# A nanobody against a Roseovarius DUF6916 protein

The target is a DUF6916 domain-containing protein from Roseovarius.

Target sequence: MKLTAALFEPHVGEDIIVHLDDGTPFPLKLENVNRATGPTAQGPDTDAADCTVFSLGLAGPPQPVIKALTYPMTLPGHDPIHLFISPHAQDDDATYYNIAVT

Starting nanobody, numbered sequentially along the chain: QVQLVESGGGLVQAGGSLRLSCAASGITSRIIYMGWYRQAPGKERELVAGIMIRTGATYYADSVKGRFTISRDNAKNTVYLQMNSLKPEDTAVYYCAALLEGLGAEPYWGQGTQVTVSS

A model of the two together, with the target as the first chain:
């Protein structure tokens, strides 16, 4: 099944559950969905429901920081999926992660 | 804070059924996810099934799909695991877990309930 930006956009502000290697559920808040907008990425359907090139910005607790790996994860209203998640920034309040979907 | 109490474990013959219960008390209005996990001796704890409290979305490990069903009783702050067609490989201590909304929340775990499936 091909993932689209529209699948995630209604769930901004909600938690995604990442399932760690030891079984521990780990919550990440979906903060944003960023559709691809490069010079040739747009066409008449860049806002269409079937946009398949996008990224997700997520926030988790400041600690622990989870390693960059592919994890099973659970989305509101969707079957479990496996996506590569990487940390890319941290402040006193949160560690921020990115998922790039291509 | 949240407390979780599991019940319903026991000894059952292969092919049989059990229903586990996990009752939550405390600040239950902040719970966003509850799940069942299991740990056999000498093995790591693994996800069995989970449920998102707000949407009702459910998740199952491949090894239990079609045999186990997670469900929720909203009025009692209780989740259930209906386990059908049990196999000796399902033998483990079963733990309930809950996550509360908010950054920095660690899971709350129950004490566990033993499930033993004899061949």
């Amino acid at each position: 099944m091909k993932l689209t930006a529209a699948l995630f956009e209604p769930h901004v502000g909600e938690d995604i559950i990442v399932h760690l290697d030891d079984g521990t559920p780990f919550p990440l808040k979906l903060e944003n969905v960023n559709r691809a907008t490069g010079p040739t990425a747009q066409g008449p359907d860049t806002d269409a429901a079937d946009c398949t090139v996008f990224s997700l910005g997520l926030a988790g607790p400041p600690q622990p920081v989870i390693k960059a790996l592919t994890y099973p994860m659970t989305l509101p209203g969707h079957d479990p999926i496996h996506l590569f998640i990487s940390p890319h920034a941290q402040d006193d309040d949160a560690t921020y992660y990115n998922i790039a979907v291509t | 804070q949240v407390q979780l109490v599991e019940s319903g474990g026991g000894l059952v013959q292969a092919g049989g059924s059990l229903r586990l219960s996990c009752a939550a008390s405390g600040i239950t209005s902040r719970i966003i996810y509850m799940g069942w996990y299991r740990q056999a001796p000498g093995k790591e704890r693994e996800l069995v099934a989970g449920i998102m409290i707000r949407t009702g979305a459910t998740y199952y490990a491949d090894s239990v799909k079609g045999r186990f069903t997670i469900s929720r009783d909203n009025a009692k702050n209780t989740v259930y695991l209906q386990m059908n067609s049990l196999k000796p490989e399902d033998t483990a201590v079963y733990y309930c877990a809950a996550l509360l909304e908010g950054l920095g929340a660690e899971p709350y775990w129950g004490q566990g309930t033993q499930v033993t499936v004899s061949s």

Every structure and outcome described here comes from computational prediction, not from measurement.

## CDR1 and the target strand around D15

The first candidate changes the nanobody's CDR1 with I32K and Y33F, and it comes out behind the starting design in the prediction. Originally I32 rests against target D15, while Y33 lies across target I17, H19 and P25. The altered nanobody has no reliable placement, so there are no new contacts to read. A lysine near an aspartate sounds attractive, but it replaces a compact hydrophobic side chain just as its neighbor loses a hydroxyl, and either could be responsible.

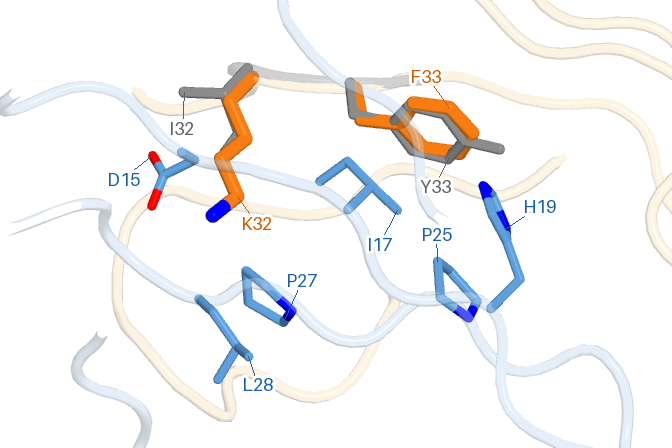
I32K and Y33F laid onto the earlier pose near target D15, I17, H19 and P25, with old side chains gray, new ones orange and target residues blue. In every panel, a dashed line is a polar contact in that particular model; the text goes by what most predictions agree on, which may be fewer bonds.

With I32V alone, the prediction again puts the candidate behind. Isoleucine touches target D15, whereas the valine version settles into no dependable pose. Valine keeps the branching but is a carbon shorter, so it may lack the reach this spot needs.

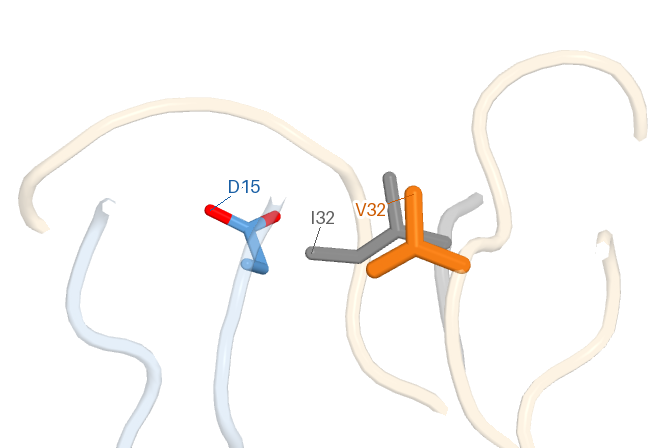
I32V beside target D15.

Next is I32L, which comes out ahead and becomes the working design. Leucine keeps the contact with target D15, and the gains appear elsewhere: framework Y37 now leans on target H19 and hydrogen-bonds to it, and A57 in CDR2 meets target P76. Moving the branch one carbon outward probably lets the whole nanobody seat a little differently.

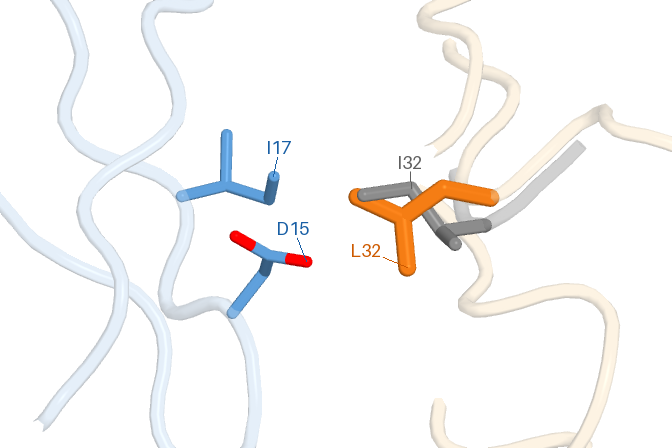
I32L with target D15 and I17.

## CDR2, CDR3 and the target's prolines

Pairing M52F with A57S in CDR2 leaves the prediction about level, and the working design stays as it is. M52 touches target I17, and the phenylalanine extends that to T74 and P76 in a target loop. Serine, like alanine, sits against P76. Meanwhile the nanobody's Y37 no longer rests on target H19, so a gain in one place may be offset in another.

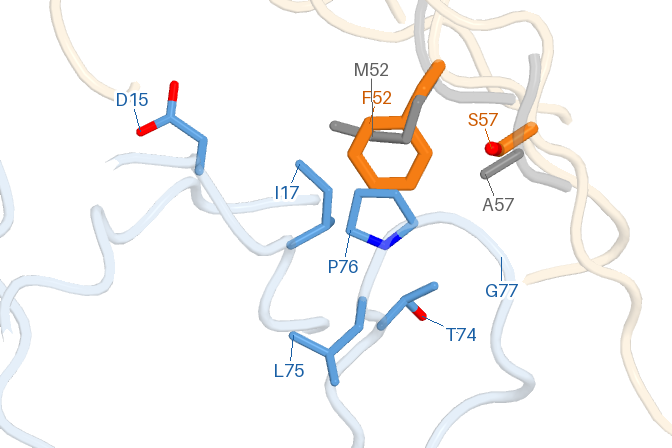
M52F and A57S with target D15, I17 and T74 to G77.

In CDR3, L103K with P107A comes out ahead in the prediction, and both changes are carried forward. Neither leucine nor lysine at 103 holds a steady contact here, and alanine at 107 keeps target P25 while giving up the proline's contact with T24. The contacts do not explain the gain. Lysine may suit an exposed position, or removing the proline may relax the loop.

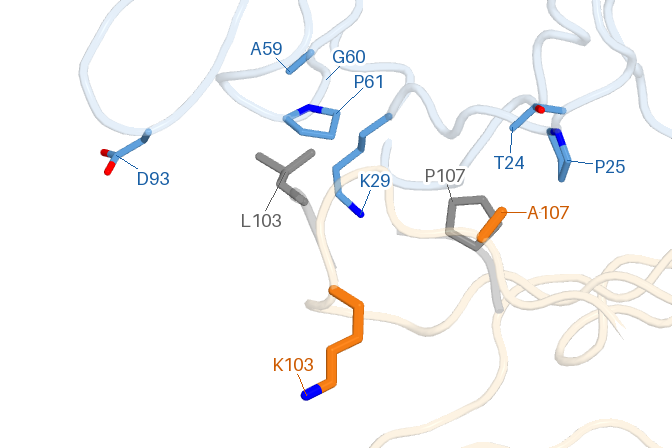
L103K and P107A with target T24, P25, K29, A59 to P61 and D93.

The combination of L32Y in CDR1 and Y59L in CDR2 falls far behind. L32 had been against target D15 and Y59 against target T74, and now the nanobody cannot be placed with confidence. Tyrosine may be too bulky at 32, or leucine too short at 59; this candidate cannot separate the two.

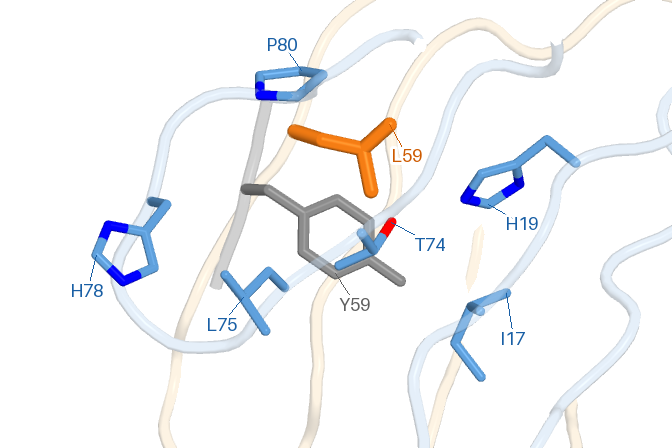
Y59L with target I17, H19, T74, L75, H78 and P80.

Changing CDR3 with L99M and A107H yields a candidate that comes out behind. In the working design, L99 nestles against target P25 and P27, and A107 against P25. The nanobody now adopts a different pose, with methionine on target F26 and histidine only grazing P64. Proline rings offer a nonpolar surface, and the original compact pair probably fits it more closely.

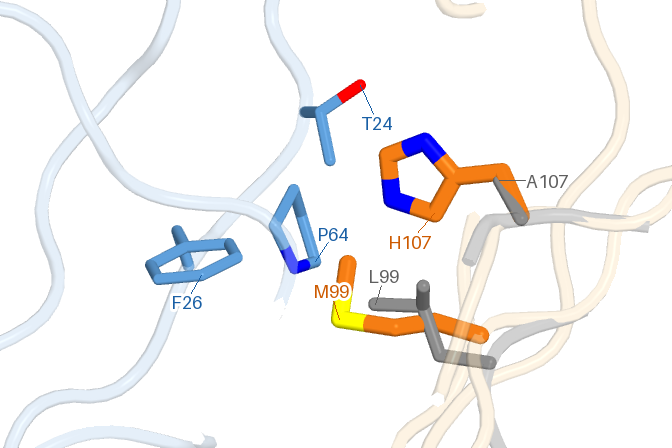
L99M and A107H near target T24, F26 and P64, with the old binder laid onto the new pose.

Taken by itself, M52F ends up behind in the prediction. In the current working design the methionine touches both target D15 and I17. Phenylalanine keeps I17 and reaches L75 and P76, but leaves D15. A flexible chain may follow this strand better than a rigid ring does, even though the ring touches more residues.

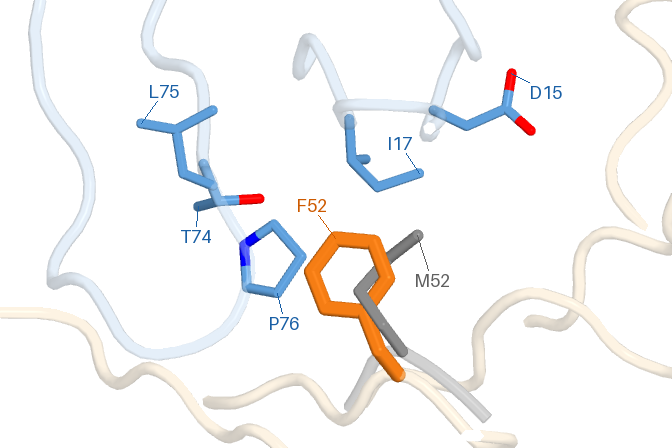
M52F with target D15, I17, T74, L75 and P76.

R54S in CDR2 together with L99P in CDR3 comes out far behind, with no trustworthy pose. The pair removes both R54's salt bridge to target E14 and the leucine that covers target P25 and P27. Proline also restricts the backbone at the base of CDR3, which could be costly, though the blame cannot be divided here.

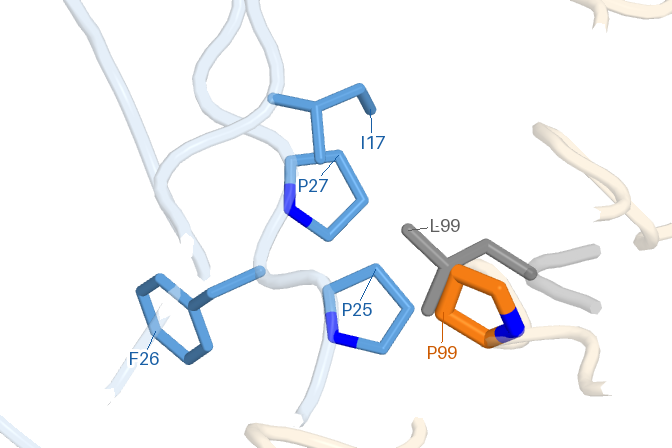
L99P with target I17, P25, F26 and P27.

## The surface between target I17 and P25

The single change Y33T puts the candidate far behind in the prediction. The nanobody's tyrosine spans target I17 and P25, and with threonine no convincing complex forms. Both side chains carry a hydroxyl, so the likely loss is the broad ring that bridges two nonpolar target residues.

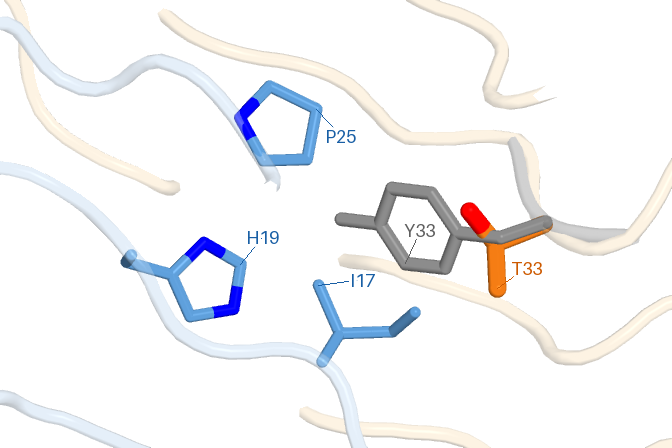
Y33T laid onto the earlier pose, with target I17, H19 and P25.

M52V combined with L99D also trails by a wide margin, and its placement is uncertain. Valine is shorter than the methionine that touches target D15 and I17. Aspartate puts a charge where leucine meets target P25 and P27, whose rings cannot replace the water a carboxylate would shed. Either is a plausible cause.

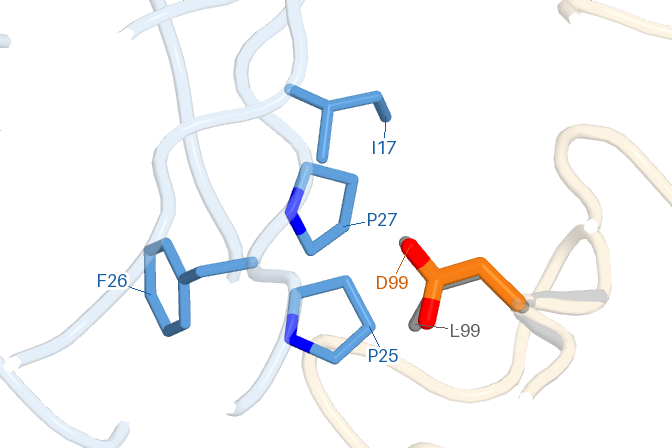
L99D laid onto the earlier pose, with target I17, P25, F26 and P27.

When Y33R accompanies T55V, the candidate lands far behind. T55 in CDR2 only brushes target E14, whereas Y33 lies on target I17 and P25, and the variant has no well-defined pose. Given the threonine result, I suspect the loss of the ring at 33, although the valine is not tested separately.

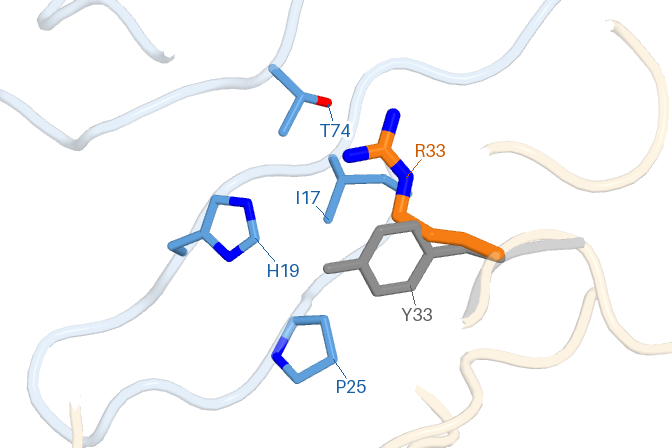
Y33R laid onto the earlier pose, with target I17, H19, P25 and T74.

## CDR3 and the target loop at Q63

R54K in CDR2 with G104R in CDR3 comes out ahead in the prediction, and the working design takes on both. The lysine holds no steady contact, so the salt bridge to target E14 is gone. Where glycine merely skimmed target P27 and P61, arginine lies against Q63. The nanobody's A105 also gains a backbone-to-backbone hydrogen bond with Q63, and L32 now reaches target P27. A better anchored CDR3 is a reasonable explanation, but neither change is isolated. The E14 salt bridge appears dispensable in this setting.

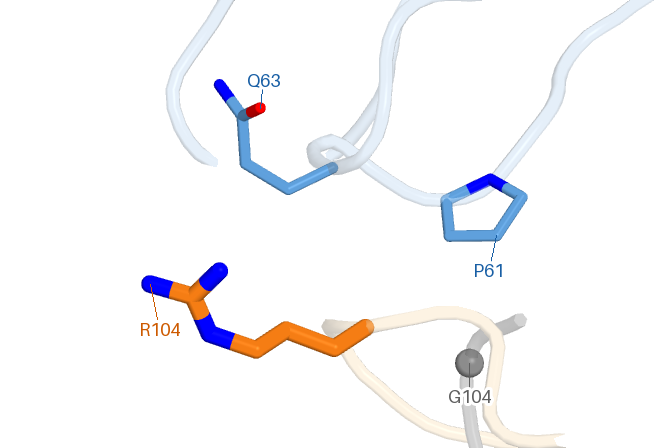
G104R with target P61 and Q63.

## CDR2 and CDR1 between target D15 and P76

On this working design, M52F with A57S comes out far behind. Phenylalanine trades the methionine's contact with target D15 for one with P76, keeping I17, and serine sits more firmly on P76 than alanine did. The nanobody's Y59 loses target L75 and P76, and A105 loses its hydrogen bond to Q63 while moving against P27 and P61. The same pair was neutral earlier, so its effect seems to depend on the surrounding interface.

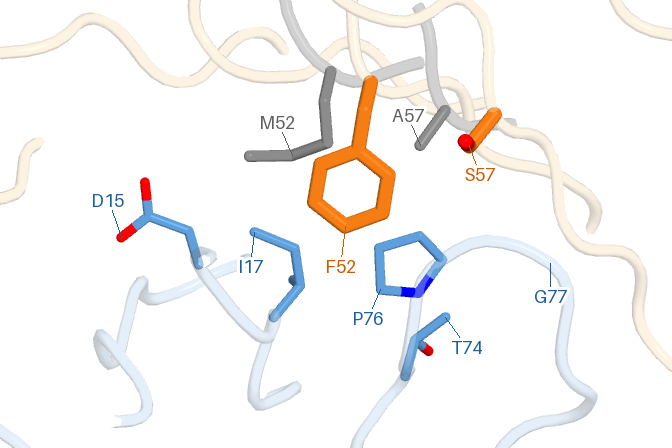
M52F and A57S with target D15, I17, T74, P76 and G77.

M52F without the serine is likewise far behind in the prediction. Again the ring touches target I17 and P76 instead of D15 and I17, and Y59 comes away from target L75 and P76. L32 also loses target P27, though framework W109 picks up T24. The phenylalanine alone is enough to cause the drop, perhaps by taking Y59's place against the loop.

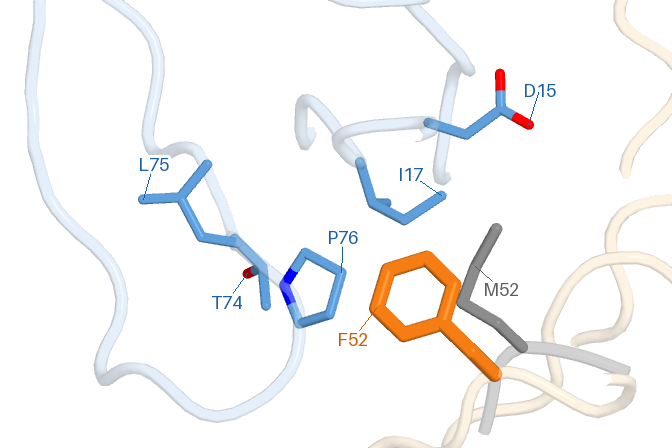
M52F with target D15, I17, T74, L75 and P76.

Combining M52F with E101R in CDR3 leaves the candidate far behind as well. The glutamate had no steady partner, and the arginine forms a salt bridge with target D15. Yet F52 again favors I17 and P76 over D15, and Y59 shifts from target L75 and P76 to P80. The new charge pair does not make up the deficit, and its value alongside methionine is unknown.

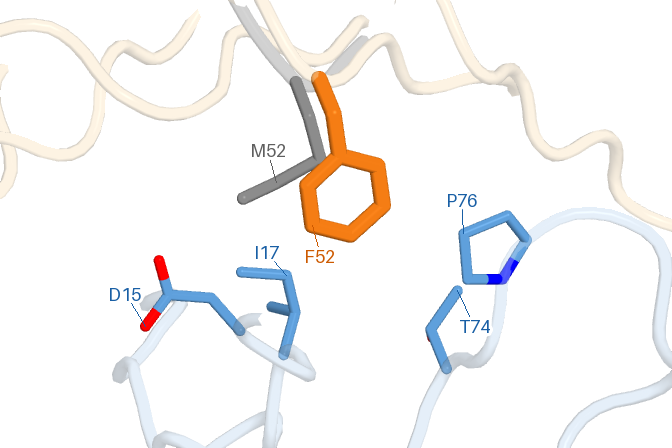
M52F with target D15, I17, T74 and P76.

For L32H with A57F, the prediction places the candidate far behind. Histidine hydrogen-bonds to target D15 but gives up the leucine's snug contact with D15 and P27. Phenylalanine at 57 lies against target E14, whereas alanine lightly touched P76. Lost nonpolar contact in CDR1 or added bulk in CDR2 could each outweigh the new bond.

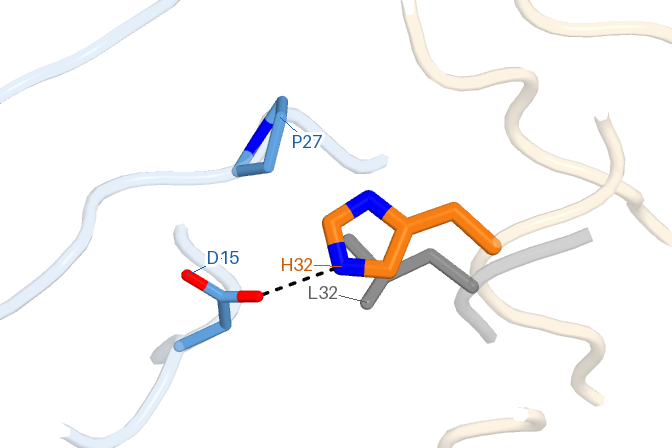
L32H with target D15 and P27.

## The whole interface

The best design carries I32L, R54K, L103K, G104R and P107A. It comes out far ahead of the start in the prediction, and its modelled interface is moderately confident.

Final sequence: QVQLVESGGGLVQAGGSLRLSCAASGITSRILYMGWYRQAPGKERELVAGIMIKTGATYYADSVKGRFTISRDNAKNTVYLQMNSLKPEDTAVYYCAALLEGKRAEAYWGQGTQVTVSS

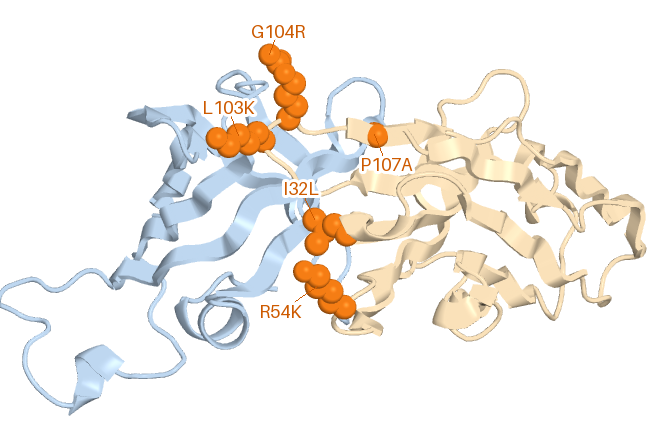
The final complex, with the target pale blue, the binder pale orange and the side chains that differ from the start as orange spheres.

The predictions favor close, largely nonpolar contact with the target strands carrying D15, I17 and P25 to P27. On the nanobody, that means leucine at 32 against D15 and P27, a tyrosine ring at 33 across I17 and P25, and flexible methionine at 52 over D15 and I17. Leucine at 99 covers target P25, F26 and P27, with a small alanine at 107 beside P25. The support for these last two comes only from paired changes.

Around that core, the nanobody's Y37 hydrogen-bonds to target H19, and Y59 lies along target T74 to P76. CDR3 follows the target's P62–Q63 loop, with K103 and A105 making backbone hydrogen bonds to Q63 and the long R104 side chain resting against it. At the edge, framework K65 forms a salt bridge with target D79, although framework D62 brings a like charge close to the same residue; neither position was varied.

The predictions argue against valine at 32, threonine at 33 and phenylalanine at 52, each of which falls behind as a single change. They also suggest caution with charge or proline at 99, and with charge or rings at 32, though those were tried only in pairs. Candidates that add a salt bridge or hydrogen bond to target D15 still trail when other contacts are disturbed, so the modelled interface rewards preserving the fit across the strands while CDR3 engages the Q63 loop.